The site poses a mixed chemical problem. A binder has to cover nonpolar side chains from strands and a helix, satisfy exposed backbone groups, and accommodate acidic and basic residues lying close together. The target is a DUF167 domain-containing protein from a Euryarchaeota archaeon, possibly just one domain of it, and the binder is an antibody Fv. All structures and effects here come from a structural model, so they are plausible predictions that no experiment has checked.

Target: MRIEVVVRPGLRHIEEKEGRILVYTTEPKERNKANIDVTKQIAKYFSVSSGEVRIISGQSSRRKVFEIGDR

Starting design: VH: EVQLVESGGGLVQPGGSLRLSCAASGFTLSDYEMHWVRQAPGKGLEWVASIYSGTGVTSYADSVKGRFTISADTSKNTAYLQMNSLRAEDTAVYYCAREKLITDGLILPLGFEYWGQGTLVTVSS VL: DIQMTQSPSSLSASVGDRVTITCRASQSVGNFLAWYQQKPGSAPSLLIYSASSLQSGVPSRFSGSRSGTDFTLTISSLQPEDFATYYCQQLHSPRSMTFGQGTKVEIK

Predicted complex (target, then binder):
Amino acid sequence: MRIEVVVRPGLRHIEEKEGRILVYTTEPKERNKANIDVTKQIAKYFSVSSGEVRIISGQSSRRKVFEIGDR
Amino acid sequence: EVQLVESGGGLVQPGGSLRLSCAASGFTLSDYEMHWVRQAPGKGLEWVASIYSGTGVTSYADSVKGRFTISADTSKNTAYLQMNSLRAEDTAVYYCAREKLITDGLILPLGFEYWGQGTLVTVSS
Amino acid sequence: DIQMTQSPSSLSASVGDRVTITCRASQSVGNFLAWYQQKPGSAPSLLIYSASSLQSGVPSRFSGSRSGTDFTLTISSLQPEDFATYYCQQLHSPRSMTFGQGTKVEIK
Repeated sequence: MRIEVVVRPGLRHIEEKEGRILVYTTEPKERNKANIDVTKQIAKYFSVSSGEVRIISGQSSRRKVFEIGDR
Repeated sequence: EVQLVESGGGLVQPGGSLRLSCAASGFTLSDYEMHWVRQAPGKGLEWVASIYSGTGVTSYADSVKGRFTISADTSKNTAYLQMNSLRAEDTAVYYCAREKLITDGLILPLGFEYWGQGTLVTVSS
Repeated sequence: DIQMTQSPSSLSASVGDRVTITCRASQSVGNFLAWYQQKPGSAPSLLIYSASSLQSGVPSRFSGSRSGTDFTLTISSLQPEDFATYYCQQLHSPRSMTFGQGTKVEIK
């Protein structure tokens, strides 16, 4: 399963707005810190382990695509 | 024109094997998540498996996990369902389906926009 | 697994009737819910995606709505071609894209 999210600064939560998934993080935009936090939030939101969640595009962008599932 | 054509159904004995094919045309298979969905005679729909052949990521329903394998050959634009250790409860029409994508690149699990006509698998002694 | 419970399992209605079908998720699925129509001998066809968005080519008499874990398909004025079986599907769980049991809409 692939999902596109928009990452925003703010108190940690996920909301669905205007047909998009918004993921809020307080972690800095520096390299993997925000991406690691967003990955953990997505795993919790979809009730999967973090090892099943991977960023596949948008590593340095607010718009990111994640993949969930087995390889 | 988008088309999905399933083939490979037939009569098979319990414990046997069968491979279904889903020939896709009008789109590039590796751009979309593909699904198998089955429907037992007179019953509802049951999701079976999915593949995104762009990355090779798969998922399976618990009822088929370990017995069925979804795969794709992007050079033939074809998805497959290898069914092993078949049981009577696997008797169904098997559909392949393509997940919907919105044209502006929004990637979400939206639903199955295109379906084939189905192929019948009968598991009986 | 997320269970999707449809109600009613069947209904009889007349042309012009307002028809309402409900689907309840056993846990939150967000807006990751689709509705399908299936006529006898045919594959399902997509009606509604993302809980309330109308698929291209689907008549505007079809609509979808969400209240929490409860989802509703409404046909505002039933037409002869709408006698079919309807399914909801959740797409929130990546390992279990569960369908409801179906609702058969029959001519009265």

Binder residues carry H: for the heavy chain or L: for the light, and target residues have no prefix. Numbering runs sequentially along each chain. Each mutant is built on the best design so far, the incumbent, and compared with it.

At the start, CDR-H2 meets R2 and the stretch from E67 to D70, while CDR-H3 lies along the N-terminal strand. The light chain covers a nonpolar patch around I21, F46 and V48, and reaches E16 and E52.

## Mutant 1: H:L108G

H:L108G scores about level with the incumbent, which stays. The CDR-H3 leucine packs against I21, whereas glycine only grazes R2 and I3. Elsewhere, H:E99 gains a salt bridge to R2 and L:F32 reaches I3, while L:N31 loses its hydrogen bonds to E16. Either the leucine contributes little or these shifts compensate.

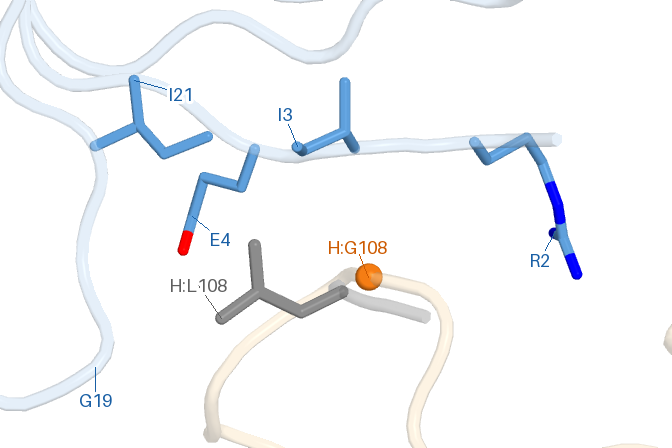
H:L108G near R2, I3 and I21, with the old side chain gray, the new one orange and target residues blue. In every panel, a dashed line is a polar contact in that particular model; the description keeps to bonds found in a majority of the models.

## Mutant 2: H:T58Y

H:T58Y is predicted to stabilize the complex and becomes the incumbent. This CDR-H2 position keeps its backbone hydrogen bond with D70, and the ring adds packing against D70 and R71. A broad aromatic face probably covers these terminal residues in a way threonine cannot.

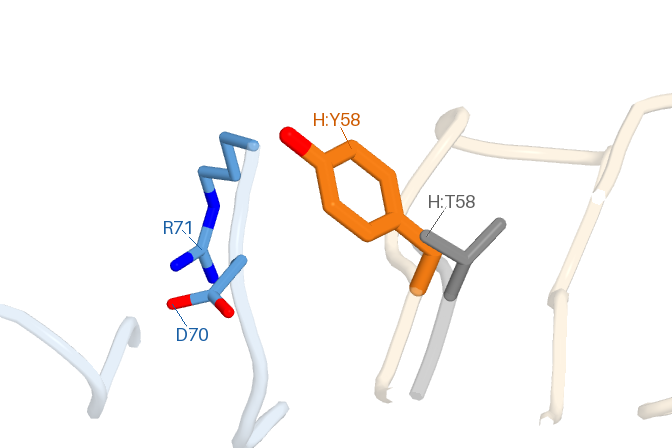
H:T58Y beside D70 and R71.

## Mutant 3: H:Y52N and H:L108I

Together, H:Y52N and H:L108I score far below the incumbent. H:Y52 normally hydrogen-bonds to R2 and packs against it, and H:L108 now rests on I3 and I21. The model cannot place the mutant reliably. Asparagine may be too short, or the β-branched isoleucine may strain the loop, but the two effects cannot be separated.

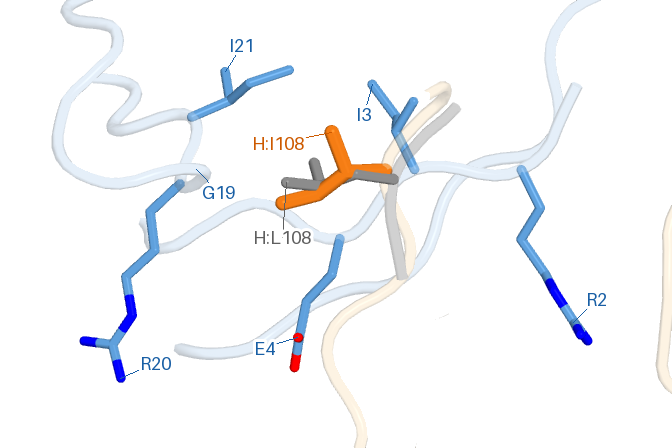
H:L108I near I3, R20 and I21.

## Mutant 4: H:L108Q and L:R95Y

Pairing H:L108Q with L:R95Y is predicted to impair binding severely. Glutamine brings a polar amide to where leucine meets I3 and I21, and tyrosine removes the CDR-L3 charge that pairs with E52. No dependable binding mode emerges, and either change could be responsible.

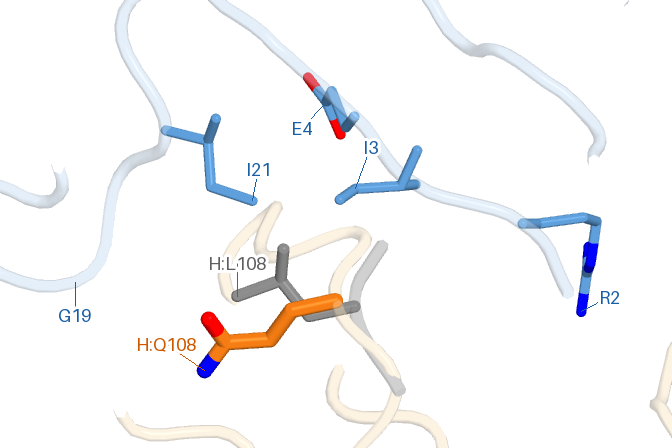
H:L108Q near I3 and I21, laid onto the earlier design's pose.

## Mutant 5: L:P94M

L:P94M is predicted to destabilize the complex greatly. The proline sits against M1, V48 and I68, and with methionine the docking becomes uncertain. Both residues are nonpolar, so the likely requirement is proline's compact shape or the constraint it places on CDR-L3.

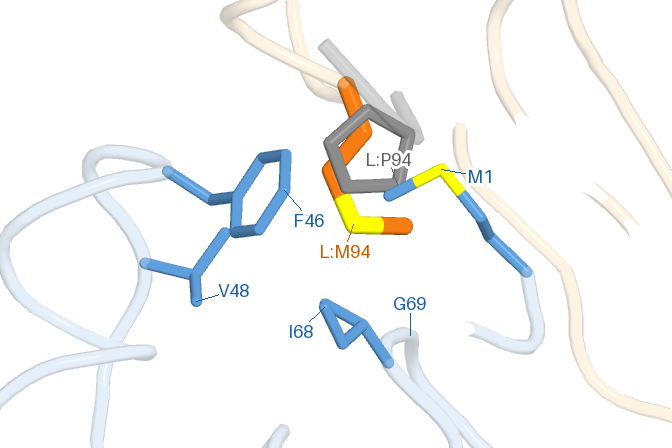
L:P94M among M1, V48 and I68.

## Mutant 6: H:V57S

H:V57S scores above the incumbent and replaces it. Valine packs against E67, G69 and R71; serine keeps the E67 contact and hydrogen-bonds to the D70 backbone. In CDR-H1, the H:D31 backbone picks up R2, and H:E33 trades the M1 backbone for a salt bridge and hydrogen bond with R2. The gain may owe as much to this rearrangement as to the hydroxyl itself.

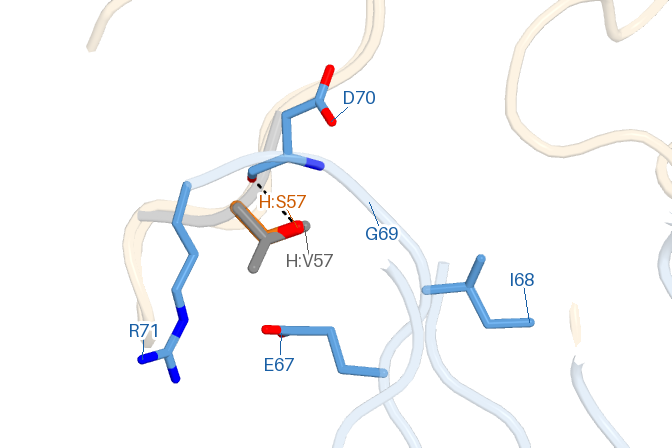
H:V57S beside E67, G69, D70 and R71.

## Mutant 7: H:Y52W and H:P109D

The combination of H:Y52W and H:P109D scores far below the incumbent. Tryptophan removes the hydroxyl beside R2 and adds bulk, while aspartate puts a charge where the CDR-H3 proline packs against M1 and I3. Burying a carboxylate is usually costly, but with the pose unresolved, neither change can be singled out.

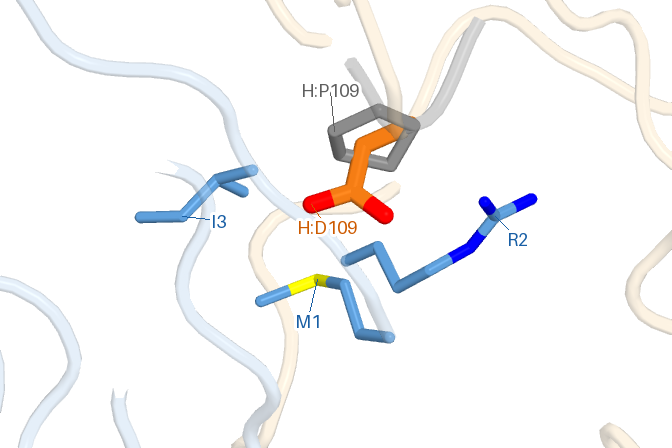
H:P109D near M1, R2 and I3, laid onto the earlier design's pose.

## Mutant 8: H:S57I

H:S57I is predicted to impair binding. Isoleucine restores valine-like packing on E67, G69 and R71 but cannot hydrogen-bond to D70. H:D31 also lets go of R2, and H:P109 of I3. In this background, extra nonpolar contact apparently does not repay those losses.

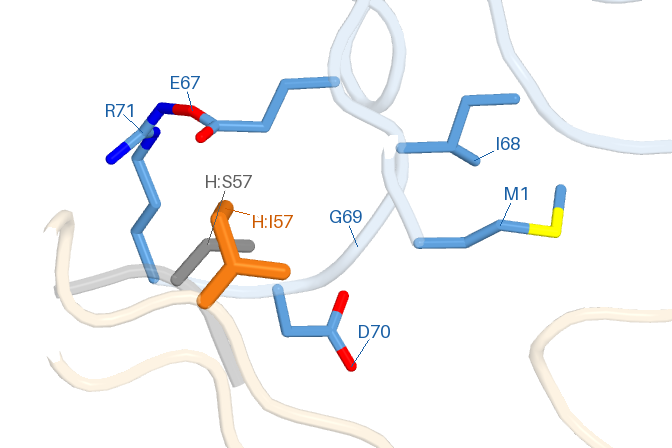
H:S57I beside E67, G69, D70 and R71.

## Mutant 9: H:T55L

With H:T55L, the design scores below the incumbent. This CDR-H2 threonine packs against E67 and hydrogen-bonds to it. Leucine keeps the packing and extends to R54 and I56, but H:S57 has to supply the hydrogen bond, and H:E99 replaces H:E33 on R2. A small hydroxyl side chain seems to suit this carboxylate better than a larger hydrocarbon.

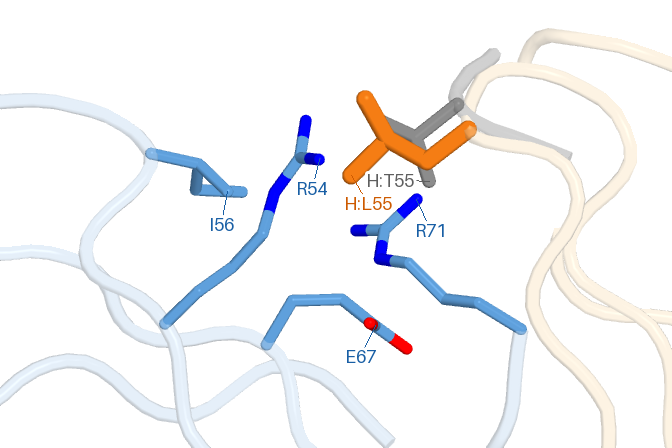
H:T55L near R54, I56 and E67.

## Mutant 10: H:S57Y and H:Y58T

Moving the tyrosine back one place, through H:S57Y and H:Y58T, is predicted to destabilize the complex greatly. H:Y57 hydrogen-bonds to the M1 backbone and packs against M1 and E67 through G69, but H:T58 hardly reaches D70. Both positions lose their hydrogen bonds to D70, and a new salt bridge from L:R95 does not rescue the design. Undoing the earlier gain at H:58 probably explains part of the drop.

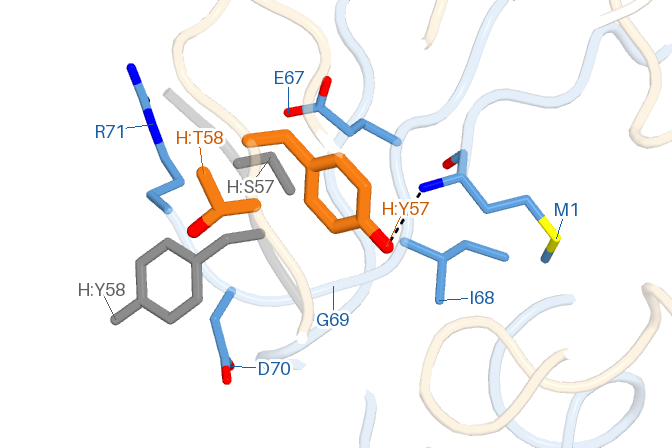
H:S57Y and H:Y58T near M1, E67, D70 and R71.

## Mutant 11: H:G56S

H:G56S is predicted to impair binding. Neither residue does more than brush D70 and R71, so local contacts do not explain the result. H:D31 loses its bond to R2 while H:E33 regains the M1 backbone, perhaps because the CDR-H2 turn prefers glycine's freedom.

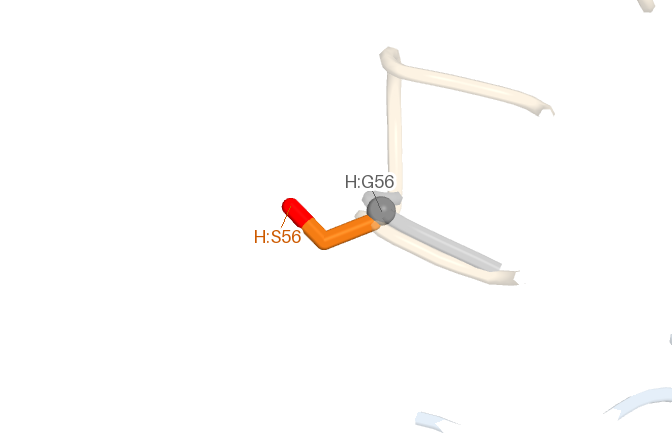
H:G56S, with no target residue close enough to be drawn.

## Mutant 12: L:N31Y

L:N31Y leaves predicted binding essentially unchanged, and the incumbent stays. The CDR-L1 asparagine packs against E16 and hydrogen-bonds to it, whereas tyrosine makes only a glancing contact. H:L108 also slips off I21. The bonds to E16 seem to be worth little, as is common where water can compete.

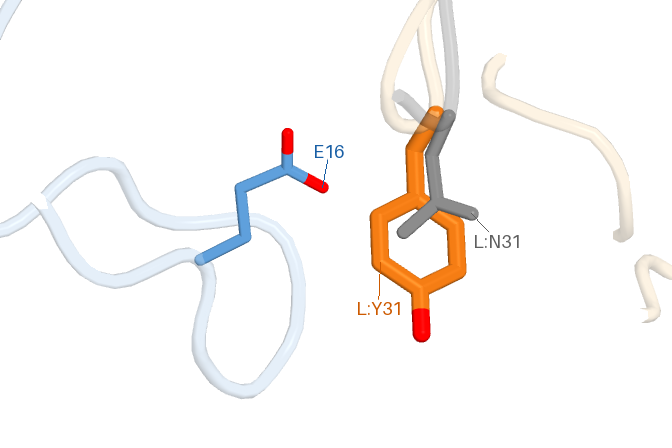
L:N31Y beside E16.

## Mutant 13: H:I107S

H:I107S is predicted to impair binding severely. This CDR-H3 isoleucine packs against R2 and V65 while its backbone hydrogen-bonds with E4. Serine could make the same backbone bonds, yet the model finds no convincing placement. The nonpolar side chain probably holds the loop against the strand so that those bonds can form.

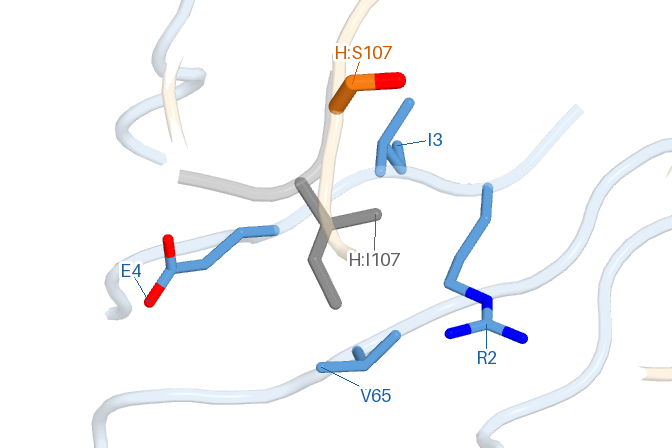
H:I107S near R2, E4 and V65.

## Mutant 14: H:S57G

H:S57G scores below the incumbent. Glycine gives up the D70 hydrogen bond and the packing on E67, and H:E99 again takes over R2 from H:E33. Since isoleucine also falls short, serine's advantage looks more like a matter of its hydroxyl than of small size alone.

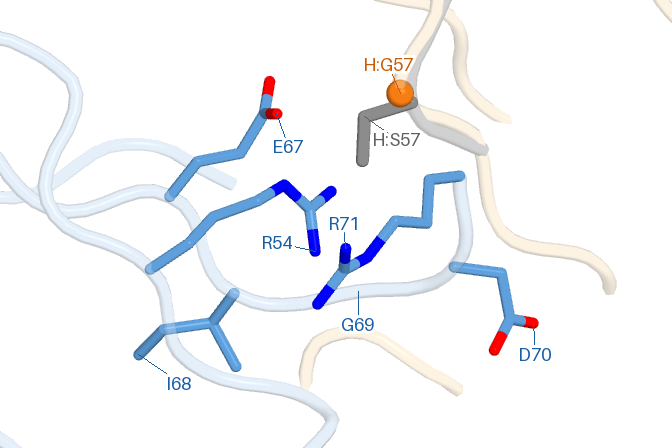
H:S57G near R54, E67 and D70.

## Mutant 15: H:Y52R and H:S57V

H:Y52R with H:S57V is predicted to improve binding, and the pair is carried forward. Arginine still packs against R2, despite the like charge, and exchanges tyrosine's hydrogen bond for a salt bridge with E67. Valine returns to E67, G69 and R71, and H:E33 returns from R2 to the M1 backbone.

This design differs from mutant 2 only at H:52 and outranks it, so arginine earns the credit in the valine background. Pairing with E67 presumably outweighs repulsion from R2. Arginine with serine at H:57 remains untested.

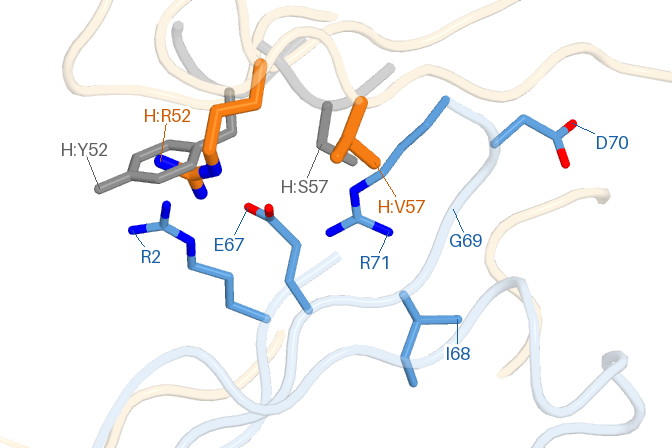
H:Y52R and H:S57V near R2, E67, G69 and R71.

## Mutant 16: H:L108P

H:L108P scores far below the incumbent. By now the leucine only skims the target, and proline likewise just brushes R2 and G19. Next door, however, H:I107 loses a backbone hydrogen bond to E4. Given that glycine was tolerated, the likely problem is proline's rigid ring distorting the loop.

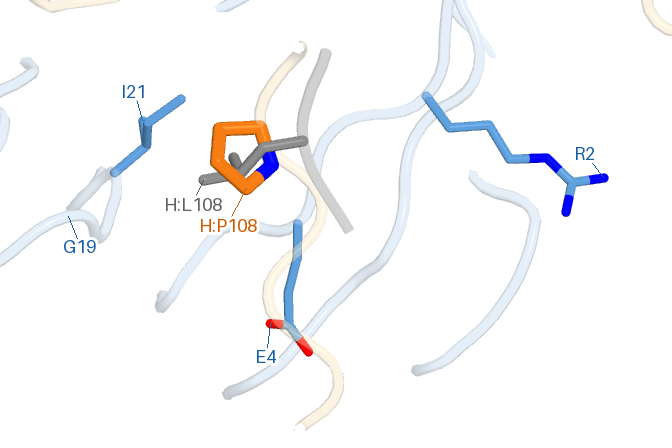
H:L108P near R2, E4, G19 and I21.

## Mutant 17: H:Y58E and L:N31I

Combining H:Y58E with L:N31I is predicted to destabilize the complex greatly. Glutamate loses the ring's packing on D70 and R71, along with the backbone bond, and brings negative charge near D70. L:I31 packs against G19, where asparagine only grazed E16, and L:P94 loses I68. Earlier results make H:58 the stronger suspect, though neither change is isolated.

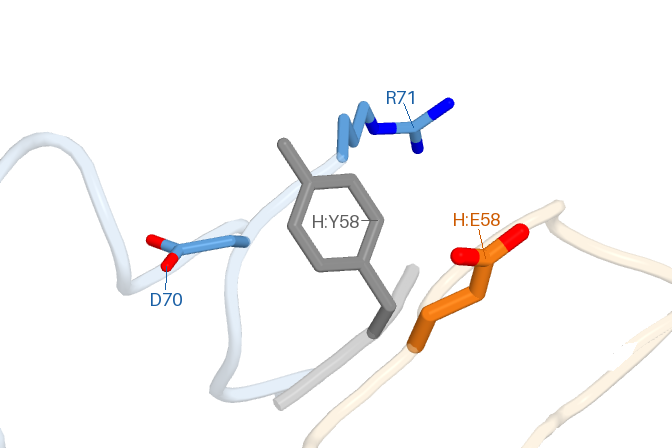
H:Y58E beside D70 and R71.

## Mutant 18: H:R52Y and H:V57Y

H:R52Y together with H:V57Y scores below the incumbent. H:Y52 recovers its hydrogen bond to R2 but forfeits the E67 salt bridge. H:Y57 bonds to the M1 and R2 backbone and packs broadly, while H:T55 loses its packing on E67. The added contacts apparently do not make up for a weaker hold on E67.

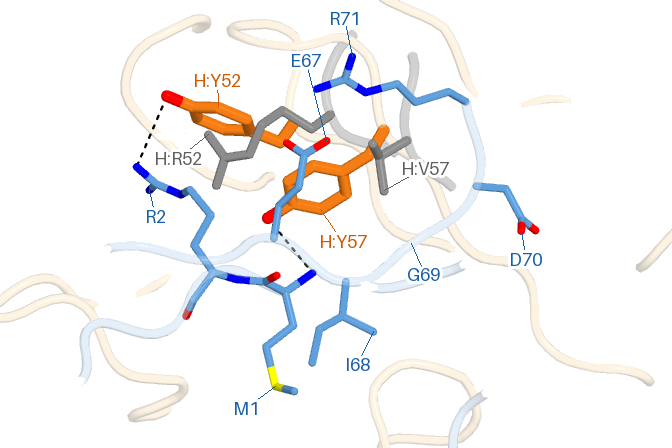
H:R52Y and H:V57Y near M1, R2, E67 and G69.

## The final design

The best design is mutant 15, which scores far above the start and has a confidently modelled interface. Its net changes are H:Y52R and H:T58Y.

Final design: VH: EVQLVESGGGLVQPGGSLRLSCAASGFTLSDYEMHWVRQAPGKGLEWVASIRSGTGVYSYADSVKGRFTISADTSKNTAYLQMNSLRAEDTAVYYCAREKLITDGLILPLGFEYWGQGTLVTVSS VL: DIQMTQSPSSLSASVGDRVTITCRASQSVGNFLAWYQQKPGSAPSLLIYSASSLQSGVPSRFSGSRSGTDFTLTISSLQPEDFATYYCQQLHSPRSMTFGQGTKVEIK

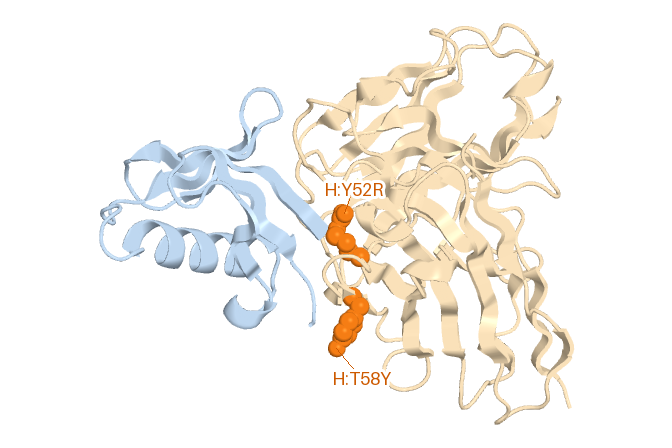
The final complex, with the target pale blue, the binder pale orange and the side chains that differ from the start as orange spheres.

The predictions favor a binder that keeps its nonpolar anchors: isoleucine at H:107 against R2 and V65, with its backbone paired to E4, and proline at L:94 against M1, V48 and I68. H:P109 on M1 and I3, and L:R95 on E52 and D70, also look worth keeping, though each was changed only alongside another residue.

Along the C-terminal stretch, the model prefers an arginine at H:52 and a threonine at H:55 to engage E67, a glycine at H:56, and a tyrosine at H:58 across D70 and R71. H:57 favors serine when H:52 is tyrosine, and accommodates valine alongside arginine. L:31 and H:108 allow some latitude.

The predictions argue against proline at H:108, a small polar residue at H:107, a long flexible one at L:94, and trading the hydrogen bonds of CDR-H2 for mere nonpolar bulk.